Engineer: The target is riboflavin synthase from Candidatus Cloacimonadota: MFTGIIEAVGPIISLNDRGGKRYLKLQRPPSFEHITEGNSIACDGICLTVISLDKSSFEVELMAETLKKSTAASWKIGSKINLERALRVGDRLDGHWVQGHVDSVLTLKQIRTIDQTPYHYFNYPKEDAELLVPQGSICLNGVSLTLAELNPTSFAVALIGHTLQNSNLSLLSVGAKVNVEYDILGKYILRKQQLKPISEEWLHEQGF

The starting minibinder is: MEWSEEQIEKLKKMERNSYSFLQYIVKKQEENGEEEEVKESKKQYKKLMRKIFKAFGLDYDELFFN

The predicted pose of the binder on its target:
Amino acid sequence: MFTGIIEAVGPIISLNDRGGKRYLKLQRPPSFEHITEGNSIACDGICLTVISLDKSSFEVELMAETLKKSTAASWKIGSKINLERALRVGDRLDGHWVQGHVDSVLTLKQIRTIDQTPYHYFNYPKEDAELLVPQGSICLNGVSLTLAELNPTSFAVALIGHTLQNSNLSLLSVGAKVNVEYDILGKYILRKQQLKPISEEWLHEQGF
Amino acid sequence: MEWSEEQIEKLKKMERNSYSFLQYIVKKQEENGEEEEVKESKKQYKKLMRKIFKAFGLDYDELFFN
């Protein structure tokens, strides 16, 4: 379970394909103290498990399905990835409930600056309209955002404050693809999906 | 394992944001005359919140008694 509040943006430092899976090393942020093998880290909104680490880096494994359903197949050495550790006791609790499961990949259609604030516009599939609520939450590349505009086939988010300064969203150009996770309530209530991030793995990270 | 009052208040804020989404769903169902769907949506919301808060070692009903 995550919040969508990005803790660090770090580069991929190595990439290796083996056995239909992809293995990435990312630079370990100085603030990522006490992470261990088996911990979960959201990487651009993808919940990934640490398989190895040292003082300067951590390694994650990407399954073939993850590569197909997300932007991860396009990541390369030097890609700057939004990083958030899984929720634990003592963490800041802002944003909304984020599973770390990518539901869709959307393309940044337009950027408009309104009153010095960049607004990012995305088109979304009509079948996903029920999962979007005016002034509701959405997760883009692991970033919790409020819908500033909601139209029949598009939405907009405003990049302000922490998000503008501390996430990769401000680095995107029109045409960029982003990982999207819709609000867990819409999925659970309207689509009757299971709440998978609350698992034995998550409980372990909380000290249970 | 104990959360500070500040941390509990942030969890309550996240729940209030989620409750707003429920209210939007219920409003649409009420406008359509879907009384059974309203009851089911409210039931599923409490079930989801209980699971989330239980994972934090908290009793949702005791904190909110919604």

Where do they meet?

Analyst: The binder's two helices cover target loop residues L87 to W97, V133 and P134, and a helix bearing L185, Y188 and I189. The binder has 66 residues, so higher numbers always belong to the target. Structures and changes in binding are all computed, not measured. Each step builds on the best design so far, the reference.

Engineer: The first step is L48→K/K51→R, in helix 2. L48 rests against L185, Y188 and L195, while K51 grazes L195 and I198. Is affinity left intact?

Analyst: No, predicted affinity drops. No reliable pose emerges, but a charge at 48 probably suits that hydrophobic patch poorly.

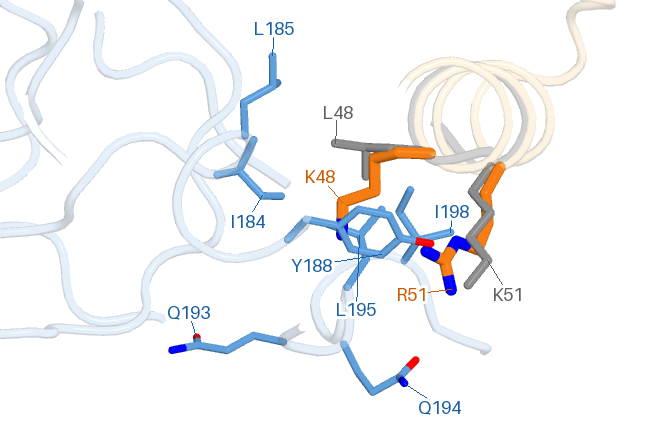
L48→K/K51→R overlaid on the earlier pose near L185, Y188 and L195, with old side chains gray, new ones orange and target residues blue. In every panel, a dashed line is a polar contact in that particular model; a bond that most other predictions lack is treated as absent in the text.

Engineer: What verdict would you give F21→L/E40→K/L48→M? F21 touches V133, D183, L185 and G186, E40 has no steady partner, and L48 meets the target helix.

Analyst: Unfavourable; modelled binding goes down. The binder's placement is uncertain, and no single substitution can be blamed.

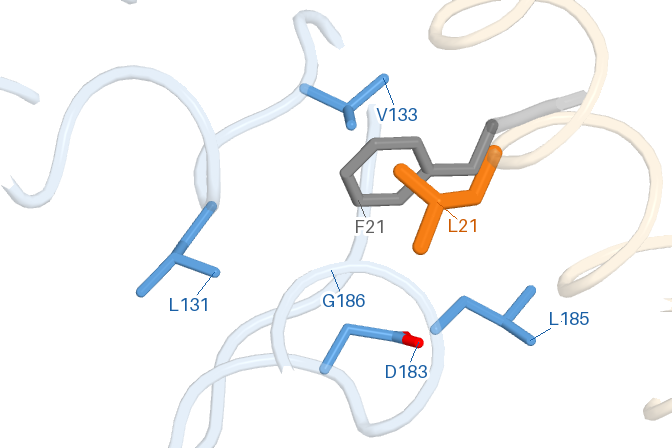
F21→L beside target V133, D183 and L185.

Engineer: Evaluate K47→E, where the helix 2 lysine only brushes Y188.

Analyst: It probably matches the reference. Glutamate also just brushes Y188, suggesting that charge matters little here. The starting design stays.

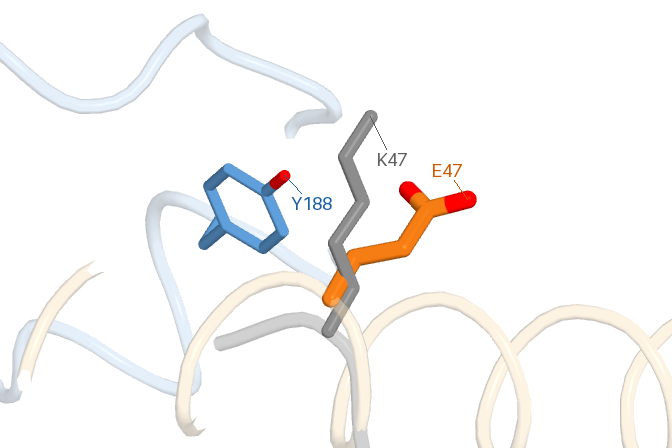
K47→E beside target Y188.

Engineer: Does Y24→F/I25→L/F53→V preserve affinity? Y24 lies against V133 and P134, I25 against I189 and L190, and F53 against W97.

Analyst: No, it is predicted to fall. Without a dependable pose, the lost hydroxyl, altered branching and missing ring all remain possible causes.

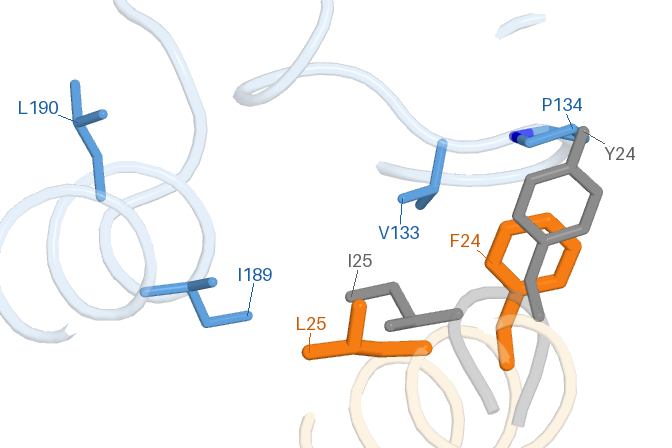
Y24→F/I25→L near target V133, P134, I189 and L190.

Engineer: What is the verdict on L11→W, where the helix 1 leucine contacts L93 and W97?

Analyst: Favourable; computed binding goes up, making this the reference. Tryptophan keeps both partners, and its broad ring plausibly covers them better. W97 also gains binder M49 as a neighbour and loses F56.

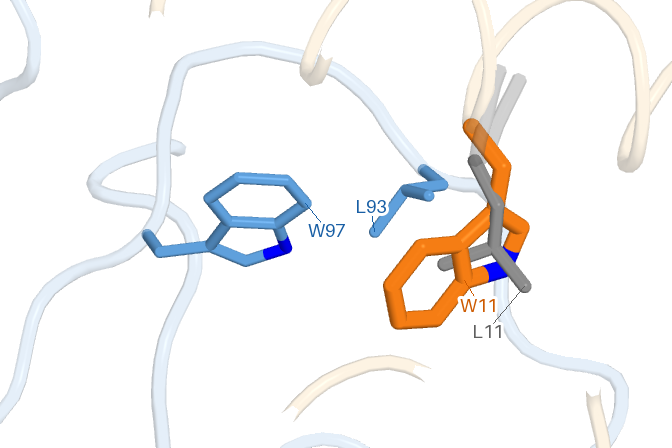
L11→W beside target L93 and W97.

Engineer: How does M14→Q compare? M14 sits against L93, H96 and W97.

Analyst: It probably underperforms the reference. The variant cannot be placed reliably, but a polar amide may be a poor replacement for methionine against leucine and aromatic rings.

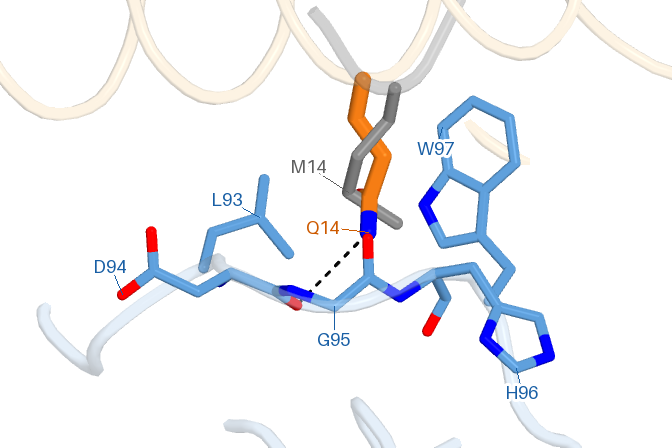
M14→Q near target L93, H96 and W97.

Engineer: Does affinity survive K10→Q/W11→M/Q44→L? K10 touches L93 and forms a salt bridge with D94, close to the like-charged R92. W11 covers L93 and W97, and Q44 meets Y188.

Analyst: Yes, predicted affinity is about the same, and the reference stands. Q10 keeps L93 and hydrogen-bonds to the D91 backbone, M11 keeps only W97, and L44 spans Y188, I189 and K192. Gains and losses may cancel.

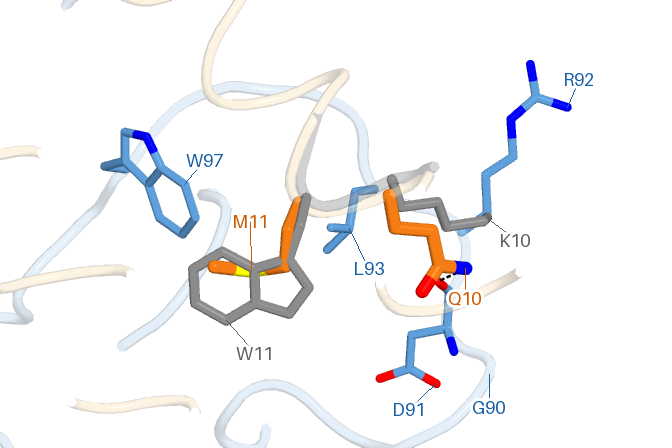
K10→Q/W11→M near target D91, L93 and W97, with the old binder overlaid on the new pose.

Engineer: How would you judge F21→Q alone? The ring contacts L131, V133, D183, L185 and G186.

Analyst: Neutral; modelled binding is flat, so F21 stays. Glutamine only skims V133, D183 and L185, while binder I25 shifts from I189 to L185. The ring appears dispensable despite its contacts.

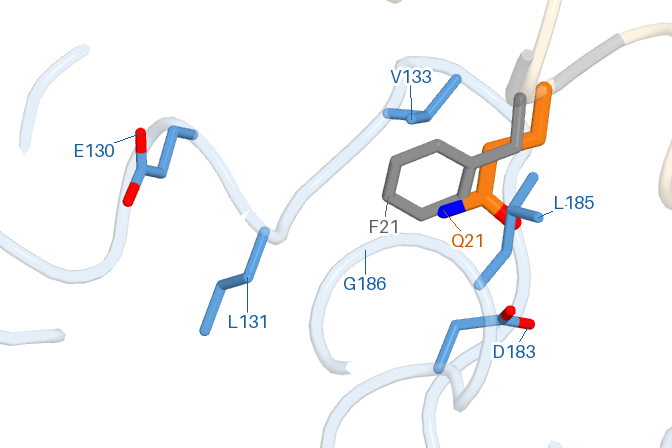
F21→Q among target V133, D183 and L185.

Engineer: Evaluate K10→Q/K28→R, in helix 1. K10 still sits by R92, L93 and D94, and K28 has no lasting contact.

Analyst: It probably outperforms the reference, and both substitutions carry forward. Q10 touches L93 and hydrogen-bonds to its backbone, and R28 does likewise with E130. Less repulsion from R92 and arginine's longer reach could each contribute.

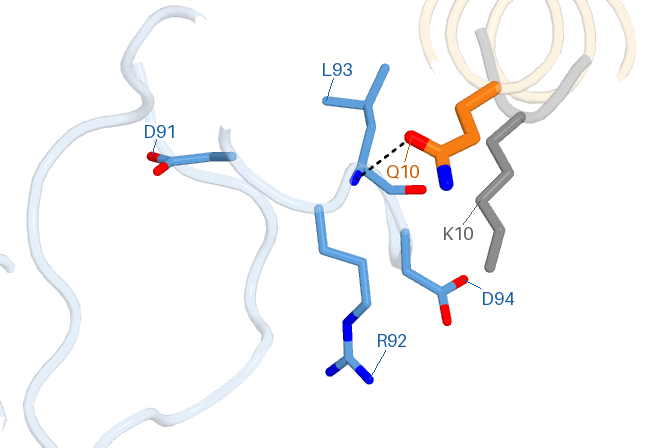
K10→Q beside target R92, L93 and D94.

Engineer: Does E15→A/N32→R/Q44→L leave affinity intact? E15 and N32 lack steady partners, while Q44 leans on Y188.

Analyst: Predicted affinity actually increases, giving a new reference. A15 grazes W97, R32 grazes E130, and L44 contacts both Y188 and I189. Leucine plausibly suits that nonpolar surface, though its effect is not isolated.

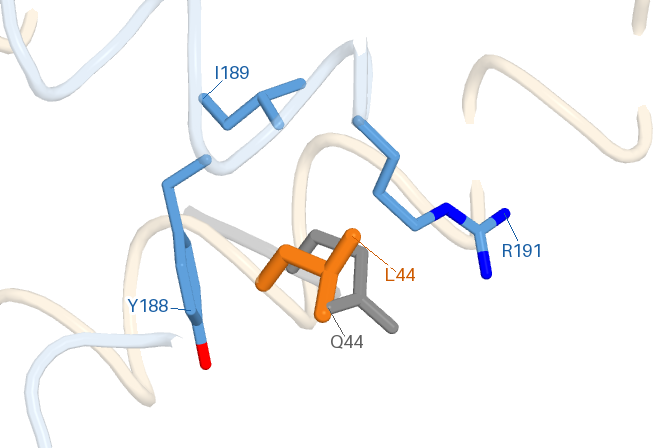
Q44→L beside target Y188 and I189.

Engineer: What verdict does E2→L/F21→Q get? E2, in the binder's opening loop, brushes V89, and F21 lies against V133, D183, L185 and G186.

Analyst: Favourable; binding is expected to rise, and both are kept. L2 settles against V89 and F208, and Q21 against V133, D183 and L185. Since F21→Q alone is neutral in an earlier background, the added hydrophobic contact at 2 is the likelier cause.

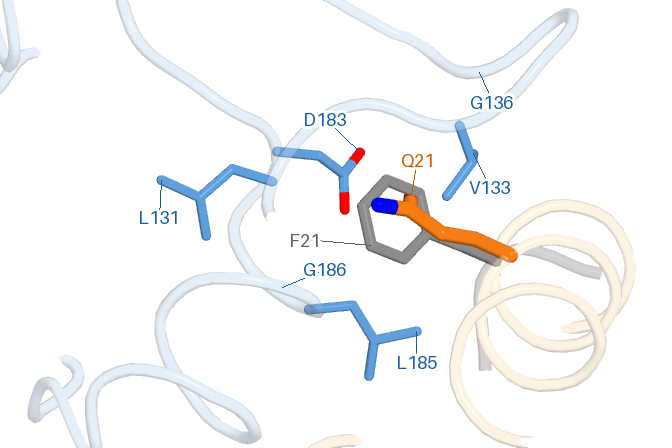
F21→Q near target V133, G136, D183 and L185.

Engineer: Assess L22→F/L48→F. L22 lightly touches L185 and I189, while L48 nestles against I184, L185 and Y188.

Analyst: It probably falls short of the reference. F22 meets I189 and F48 adds W97 and L195, but binder L2 loses F208, W11 loses L87 and M14 loses L93. The extra bulk may shift the binder away from the target loop.

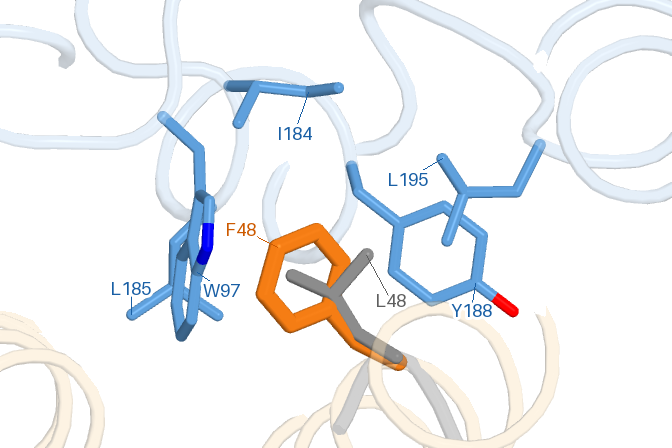
L48→F among target W97, I184, L185 and Y188.

Engineer: Is affinity maintained with Q10→I/A15→I? Q10 touches L93 and bonds to its backbone, and A15 just reaches W97.

Analyst: No, predicted affinity drops sharply. I10 hardly meets L93, I15 has no steady contact, and binder R28 loses a hydrogen bond to the L132 backbone. Isoleucine's side chain cannot replace glutamine's hydrogen bond, and its branching is less suited to a helix, so either substitution may hurt.

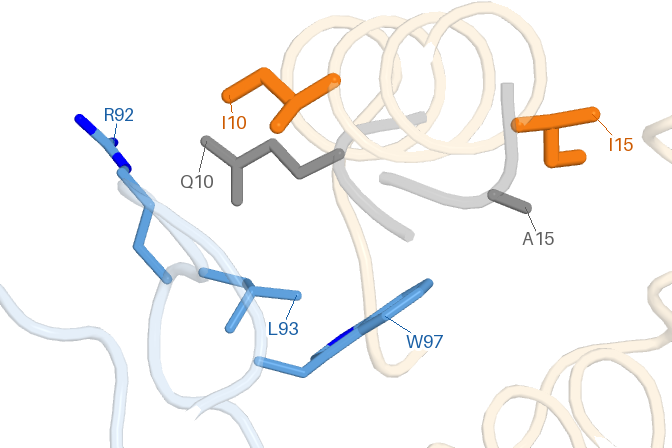
Q10→I/A15→I near target R92, L93 and W97.

Engineer: Your verdict on M14→K/R28→K? M14 contacts L93, H96 and W97. R28 touches V133 and hydrogen-bonds to the backbones of E130 and L132.

Analyst: Unfavourable; computed binding weakens, so neither is kept. K14 bonds to the backbone of L93, D94 and G95 but loses H96, and K28 holds nothing steadily. The new bonds may not repay burying a charge and giving up arginine's contacts.

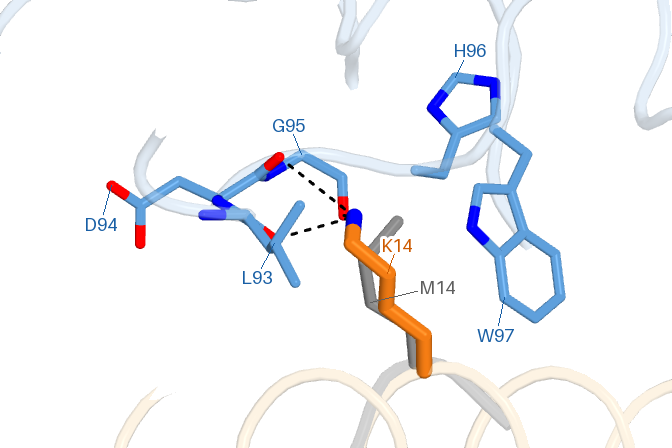
M14→K beside target residues L93 to W97.

Engineer: Evaluate M1→S/Q7→A/S18→K/E37→K. Binder M1 and E37 have no steady partners, Q7 hydrogen-bonds to the G90 and D91 backbone, and S18 skims W97 and L185.

Analyst: It probably outperforms the reference, and replaces it. K18 lies along W97 and L185, hydrogen-bonds to S137 and forms a salt bridge with D183. A7 meets R92, K37 meets Q193, and S1 stays free. Lysine's nonpolar stem and charged tip seem well matched at 18, though the four substitutions cannot be separated.

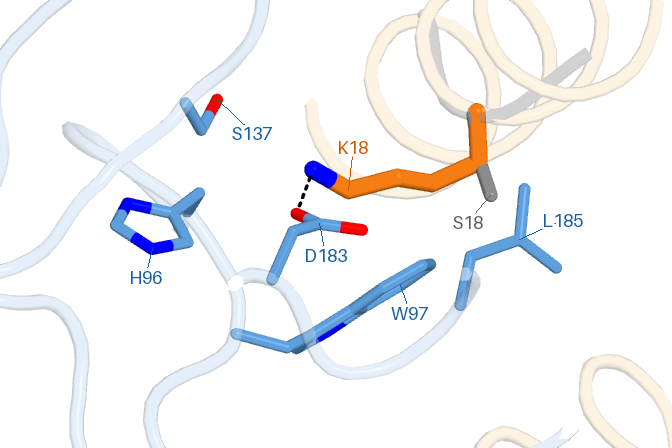
S18→K among target W97, S137, D183 and L185.

Engineer: Which design is best overall?

Analyst: That last one, predicted to bind far better than the start: SLWSEEAIEQWKKMARNKYSQLQYIVKRQEERGEEEKVKESKKLYKKLMRKIFKAFGLDYDELFFN

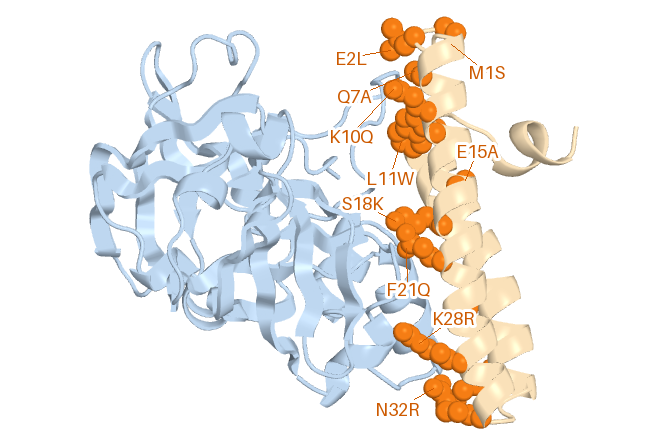
The final complex, with the target pale blue, the binder pale orange and side chains that differ from the start as orange spheres.

Engineer: What does this target want from a binder?

Analyst: The predictions favor hydrophobic cover in two places: binder W11 and M14 over target L93 and W97, and binder L44 and L48 along the helix around Y188. Positions 11 and 14 have the clearest support, from single substitutions. Leucine at 2 may extend that cover to V89.

Around those patches they favor long polar side chains with specific partners: Q10 for the L93 backbone, K18 for D183 and S137, R28 for the E130 and L132 backbone, and R32 for the charge on E130. That evidence comes from combined substitutions. Position 21 accepts phenylalanine or glutamine, and 47 accepts either charge.

They disfavor glutamine at 14 and, less certainly, lysine there, isoleucines at 10 and 15, and replacing L48 with lysine, methionine or phenylalanine. Extra contacts at one position do not ensure better predicted binding when others are lost.